Researcher: The target is GTP pyrophosphokinase: MTQNKVELAEKLSKESHQGQKYGPHDYFDYHIKGVVNSLIEHQFSEIYIITALLHDSVEDTPLTLDKIESIFGKEVRDAVDALTKRETETREEYLIRCSLNPIARVVKLHDAAFNAHNSHKENNQSRVDYYLQTMLAVSTAQDRLG

The starting minibinder is: MRRRIPEEDFFELLEEIQKQLQNPDSSPEELEELLDEIDDFMEKYMPGDPDEDESKNSFLDRALFLAKAVVERKLRRLRQ

Structure prediction before any mutation:
Amino acid sequence: MTQNKVELAEKLSKESHQGQKYGPHDYFDYHIKGVVNSLIEHQFSEIYIITALLHDSVEDTPLTLDKIESIFGKEVRDAVDALTKRETETREEYLIRCSLNPIARVVKLHDAAFNAHNSHKENNQSRVDYYLQTMLAVSTAQDRLG
Amino acid sequence: MRRRIPEEDFFELLEEIQKQLQNPDSSPEELEELLDEIDDFMEKYMPGDPDEDESKNSFLDRALFLAKAVVERKLRRLRQ
Repeated sequence: MTQNKVELAEKLSKESHQGQKYGPHDYFDYHIKGVVNSLIEHQFSEIYIITALLHDSVEDTPLTLDKIESIFGKEVRDAVDALTKRETETREEYLIRCSLNPIARVVKLHDAAFNAHNSHKENNQSRVDYYLQTMLAVSTAQDRLG
Repeated sequence: MRRRIPEEDFFELLEEIQKQLQNPDSSPEELEELLDEIDDFMEKYMPGDPDEDESKNSFLDRALFLAKAVVERKLRRLRQ
């Protein structure tokens, strides 16, 4: 039952990212699964795993937030929404919104750490700094109205 | 056996790192205290030694190590 939902999220995520690359690597097998495996290593529960599997899927596929809600529930839907940057947002506005969702901020932390690690392997210090700042931004609680 | 990292404590550590990196008035003593706190956290929750067994290191371990290096660079600049 709940185990089947992780498998379904994997299937949807793999289909969404088919043909995409992360450097020389397949995007799903390397990046998405890398972030998911990091969450598993840190013993995060299924809701974090499903969210991480889906966190980049909404922008470019038929997969919608409404469909995510119908399959996985509102809590997953809201976390994926928080992880999906809107065209009208600055990076700062997006990261504040992401930081206010307790599932999304964890997923974003692991995503940024993955990207910082890979940027370091490529000797790209400006991208390392970019992703370290992402990690720091989602770690600072901020009120969008304050 | 890896302990679960206490996520709230980790977020608090990262928040303190951000505050010190953004503070133009940070003192060497404050940065040294922060480095000790980072080292204590890594010793307790990130037991993999990058030089001994990289299979035990997570992306968070390595990211915190990289953030530590940024703090160390700021400390070196303040001492020059």

Modeller: All the structures and effects here are computed predictions about the interface, not measurements.

Researcher: The first trial changes the binder with L21->F and R73->V. What happens?

Modeller: Predicted binding is reduced. L21 only grazes the target's L136, and R73 its Q125. Neither replacement keeps a steady contact, but such small losses explain little.

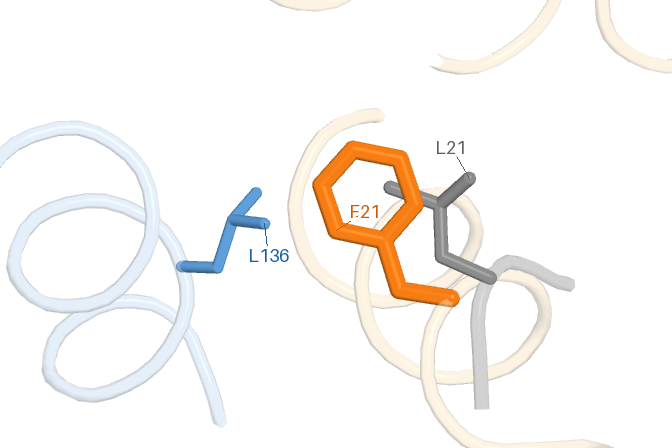
L21->F near target L136, with the old side chain gray, the new one orange and target residues blue. The close-ups each come from a single predicted structure, whose polar contacts are dashed; some don't hold up in repeat predictions, and the text doesn't count them.

Researcher: What about R4->K with F59->V?

Modeller: The pair is predicted to stabilize the complex and becomes the template. Loop residue 4 still rests against the target's Q43. In helix 3, F59 spans the target's G34, S38, A113, F114 and H117, while valine keeps A113 and F114. A compact side chain may fit more easily, though either mutation could be responsible.

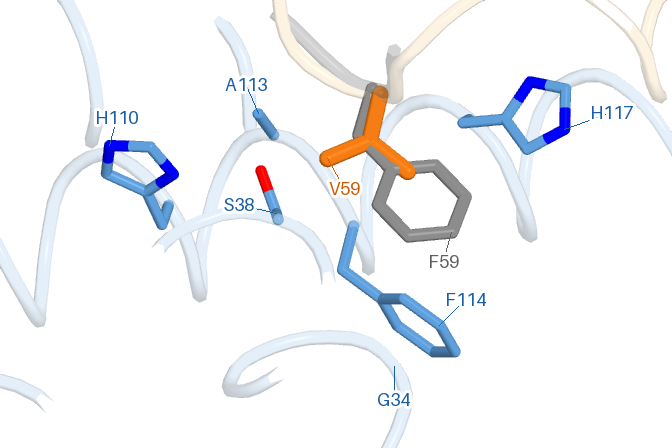
F59->V with target G34, S38, H110, A113, F114 and H117.

Researcher: On that template, L14->M and E54->D?

Modeller: Predicted binding is improved, so both are carried forward. In helix 1, methionine meets the same target residues as leucine, M135, L136 and S139, and its flexibility may suit that surface. Loop residue 54 gives up faint contacts with the target's H117 and K121. Meanwhile, the binder's K4 gains a hydrogen bond to the backbone of target H42, and its I5 leaves that histidine. The credit cannot be divided.

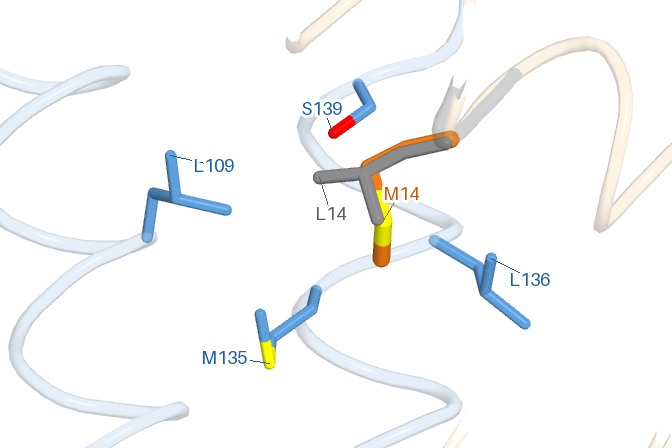
L14->M with target L109, M135, L136 and S139.

Researcher: And M14->L together with E15->A?

Modeller: That is predicted to destabilize the complex. Leucine keeps methionine's partners. In helix 1, however, E15 lies against the target's T140, hydrogen-bonds to the A141 backbone and forms a salt bridge with R144. Alanine can make neither polar link, a plausible cause, though the leucine may contribute.

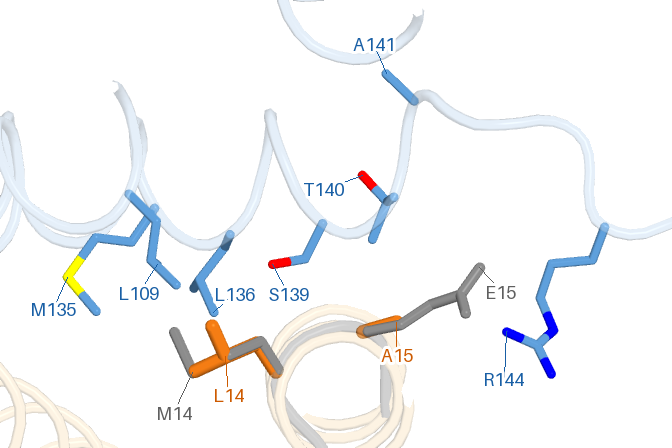
M14->L and E15->A with target residues including M135, L136, A141 and R144.

Researcher: How do E15->H and R62->Q fare?

Modeller: They are predicted to be highly damaging. Histidine keeps the target's T140 and hydrogen-bonds to D143, but loses the A141 and R144 links. In helix 3, glutamine sits against the target's H117, as arginine does. This suggests the new bond is a poor trade for the salt bridge, although neither mutation is isolated.

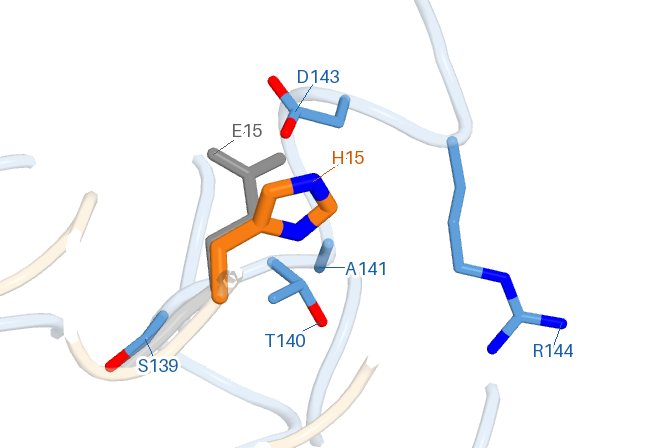
E15->H with target T140, A141, D143 and R144.

Researcher: What of E15->D with A63->V?

Modeller: Predicted binding is greatly reduced, and the binder cannot be placed reliably, so the new contacts are unknown. Aspartate keeps the charge but may be too short for glutamate's partners. Valine may crowd the spot where A63, in helix 3, meets the target's A113 and M135.

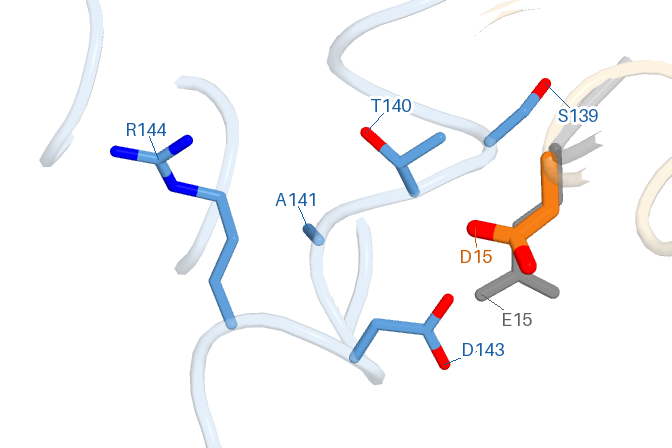
E15->D with target T140, A141, D143 and R144.

Researcher: And A63->G alone?

Modeller: It is predicted to be advantageous and joins the template. Glycine only brushes the target's L132 and M135, but the binder's A67, one turn along, now settles against L132. Removing the methyl group may let the helix seat better, outweighing glycine's usual cost to helix stability.

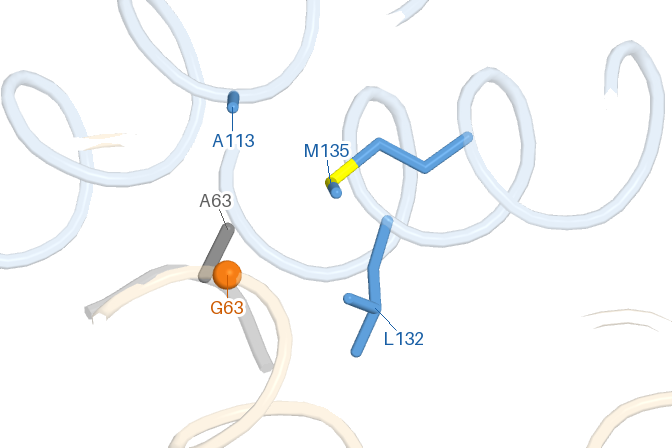
A63->G with target A113, L132 and M135.

Researcher: Next, L21->A and V59->I?

Modeller: These are predicted to destabilize the complex substantially. Alanine loses the light touch on the target's L136. V59 now meets the target's A113, F114 and H117, and isoleucine adds S38, yet the binder's K4 hydrogen bond and A67 packing disappear. Extra bulk may shift the binder, but L21->A could also be to blame.

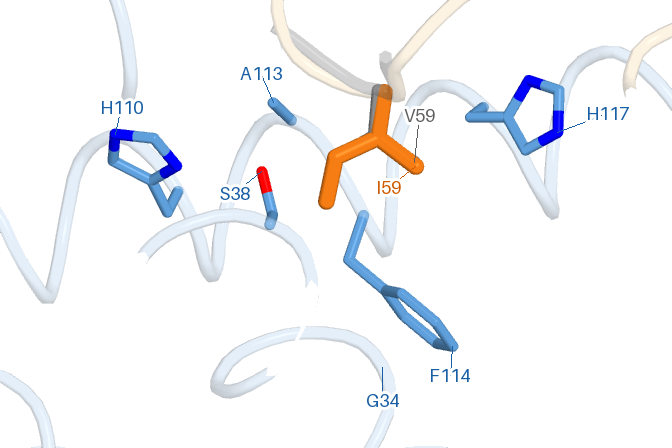
V59->I with target residues including S38, A113, F114 and H117.

Researcher: What does Q18->R do?

Modeller: It is predicted to be tolerated, with no clear gain, so the template stays. This helix 1 residue still leans on the target's L136 but loses its hydrogen bond to T140. The binder's A67 contact also goes. Apparently neither is indispensable.

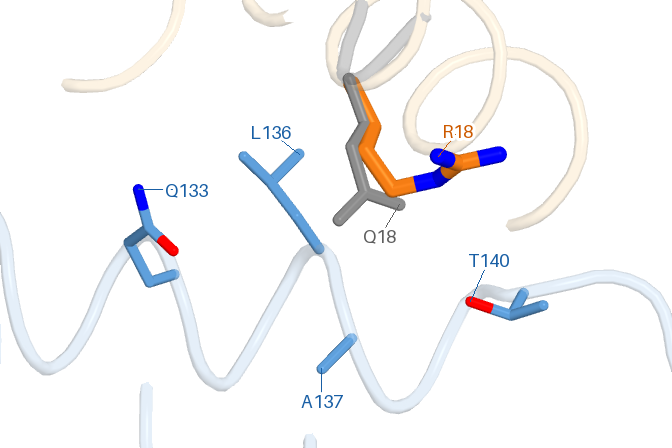
Q18->R with target Q133, L136, A137 and T140.

Researcher: How about M46->F with V70->K?

Modeller: Predicted binding is sharply reduced. In helix 3, V70 just reaches the target's L132, whereas lysine packs there and forms a salt bridge with D129. Loop residue M46 has no steady contact, but phenylalanine grazes the target's H42, which loses the binder's K4 hydrogen bond and S58 packing. The ring may disturb that area.

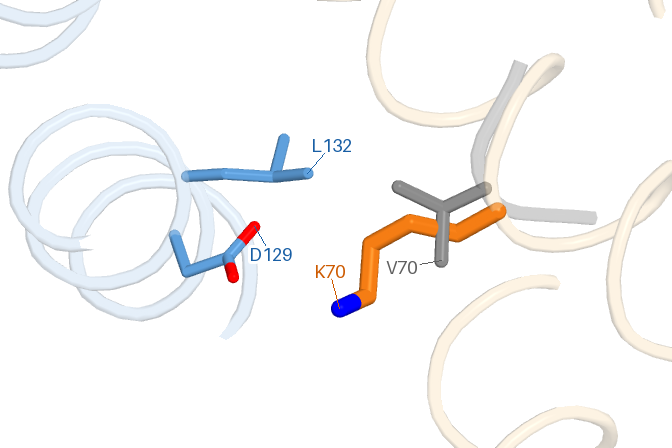
V70->K with target D129 and L132.

Researcher: And V70->K paired with D51->L?

Modeller: This is predicted to be damaging. Lysine again pairs with the target's D129, and loop residue 51, previously without a steady contact, skims H120. But the binder's E15, L66 and A67 lose packing on the target's A141, V128 and L132, respectively. A new salt bridge does not guarantee a better design.

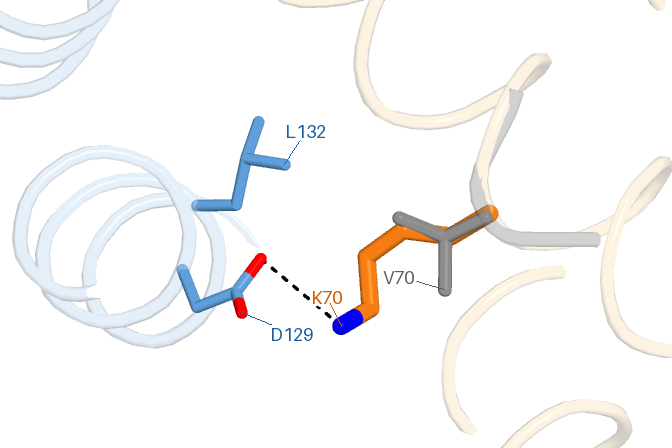
V70->K beside target D129 and L132.

Researcher: What about D51->L by itself?

Modeller: Predicted binding is reduced. Neither side chain steadily touches the target, yet the binder's E15 and A67 again lose packing. The effect seems indirect, perhaps because aspartate helps shape the loop. The previous result therefore need not be the lysine's fault.

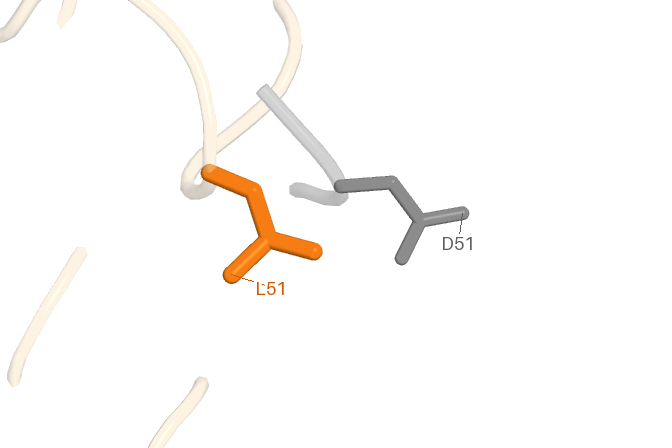
D51->L, with no target residue close enough to draw.

Researcher: And L21->Y?

Modeller: It is predicted to destabilize the complex. Tyrosine loses leucine's glancing contact with the target's L136, and the binder's A67 leaves L132. With phenylalanine and alanine also appearing in poorer designs, leucine may suit this part of helix 1, but the contacts do not show why.

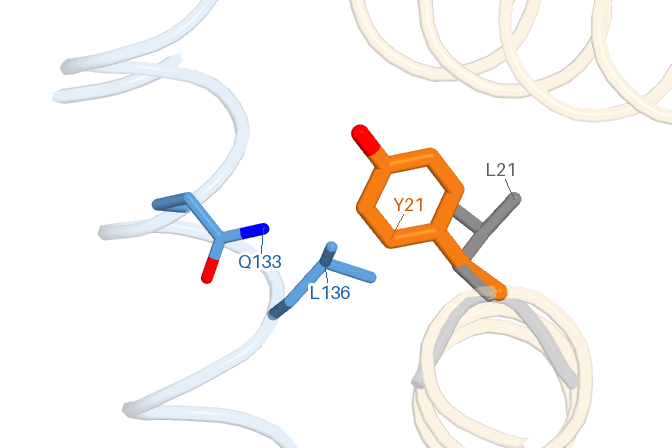
L21->Y with target Q133 and L136.

Researcher: What comes of M46->F with R62->S?

Modeller: The combination is predicted to be damaging. Serine preserves both the packing and the hydrogen bond that R62 makes with the target's H117 in this template. Phenylalanine again grazes the target's H42, and the same K4 and S58 contacts vanish, casting suspicion on M46->F without isolating it.

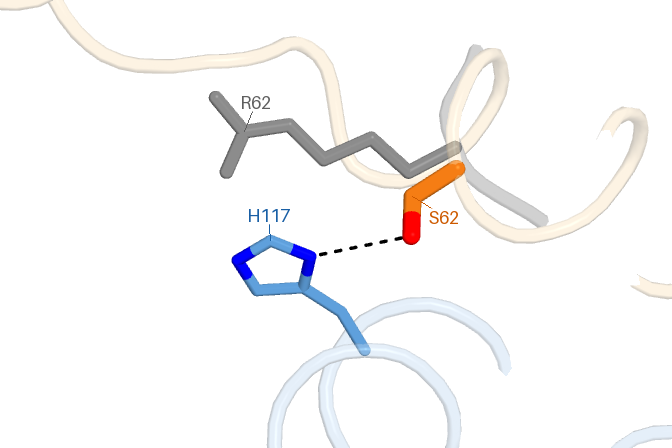
R62->S with target H117.

Researcher: How does K4->S fare?

Modeller: Predicted binding is greatly reduced. Lysine hydrogen-bonds to the backbone of the target's H42 and lies along Q43, while serine scarcely reaches either. The binder's I5 returns to H42, but its E15 and A67 lose packing. Lysine's length and amino group probably help anchor this loop.

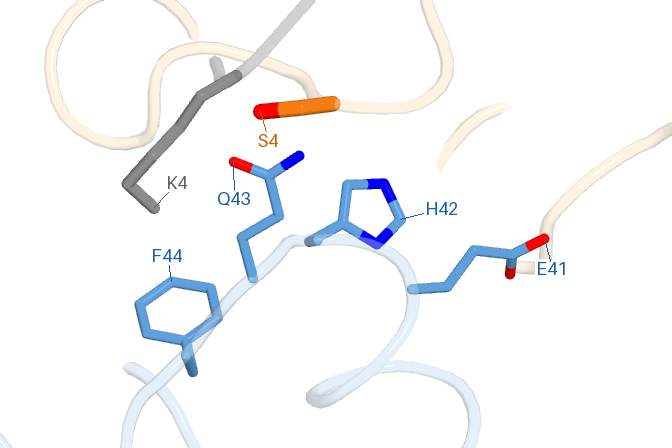
K4->S with target E41, H42, Q43 and F44.

Researcher: And M46->F combined with D51->L?

Modeller: They are predicted to destabilize the complex severely, more than D51->L alone, which implicates the phenylalanine. L51 makes no steady contact, while F46 presses on the target's H42. The binder loses K4's hydrogen bond, R2's salt bridge with target E41 and E15's packing on target A141. The ring seems to gain its contact at the expense of better ones.

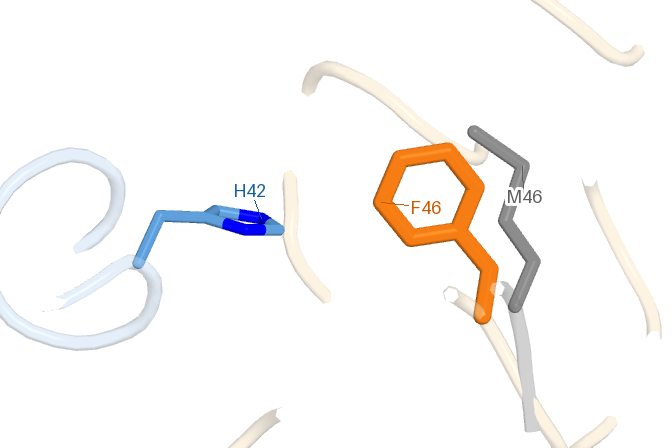
M46->F with target H42.

Researcher: Which design is best overall?

Modeller: The template carrying R4->K, L14->M, E54->D, V59 in place of F59, and A63->G. Its predicted binding is much improved over the start, and its interface is modelled with confidence.

Its sequence is: MRRKIPEEDFFELMEEIQKQLQNPDSSPEELEELLDEIDDFMEKYMPGDPDEDDSKNSVLDRGLFLAKAVVERKLRRLRQ

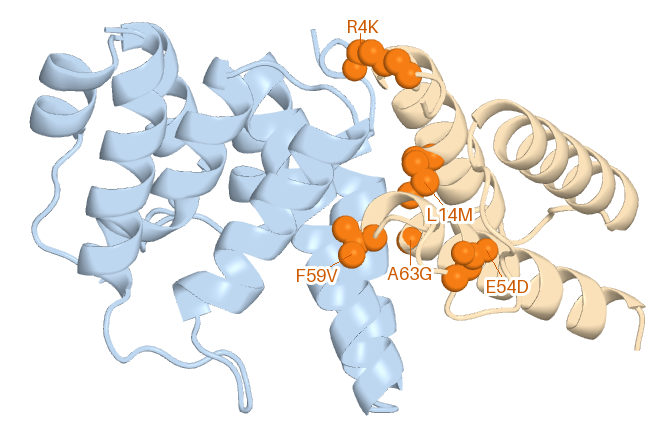
The final complex, with the target pale blue, the binder pale orange and side chains that differ from the start as orange spheres.

Researcher: What does this target want from a binder?

Modeller: The predictions favor a nonpolar center with polar anchors around it. The binder's F10, F11, M14, I17 and L60 cover a surface including the target's V106, L109, M135 and L136, while L66 and A67 meet V128 and L132. Of these, only position 14 is varied, and methionine's advantage is not isolated. Helix 3 appears to need small side chains facing the target's A113 and M135: valine at 59 and, more clearly, glycine at 63.

Among the anchors, the predictions favor lysine at 4 for the target's H42 backbone, and glutamate at 15 for A141 and R144. The binder's R2 and E8 add salt bridges to the target's E41 and R105, while S58 and R62 hydrogen-bond to its H42 and H117. Position 18 accepts glutamine or arginine.

The predictions argue against a short side chain at 4, an aromatic ring at 21 or 46, and leucine at 51. More tentatively, they discourage replacing E15 or adding bulk at 59 or 63.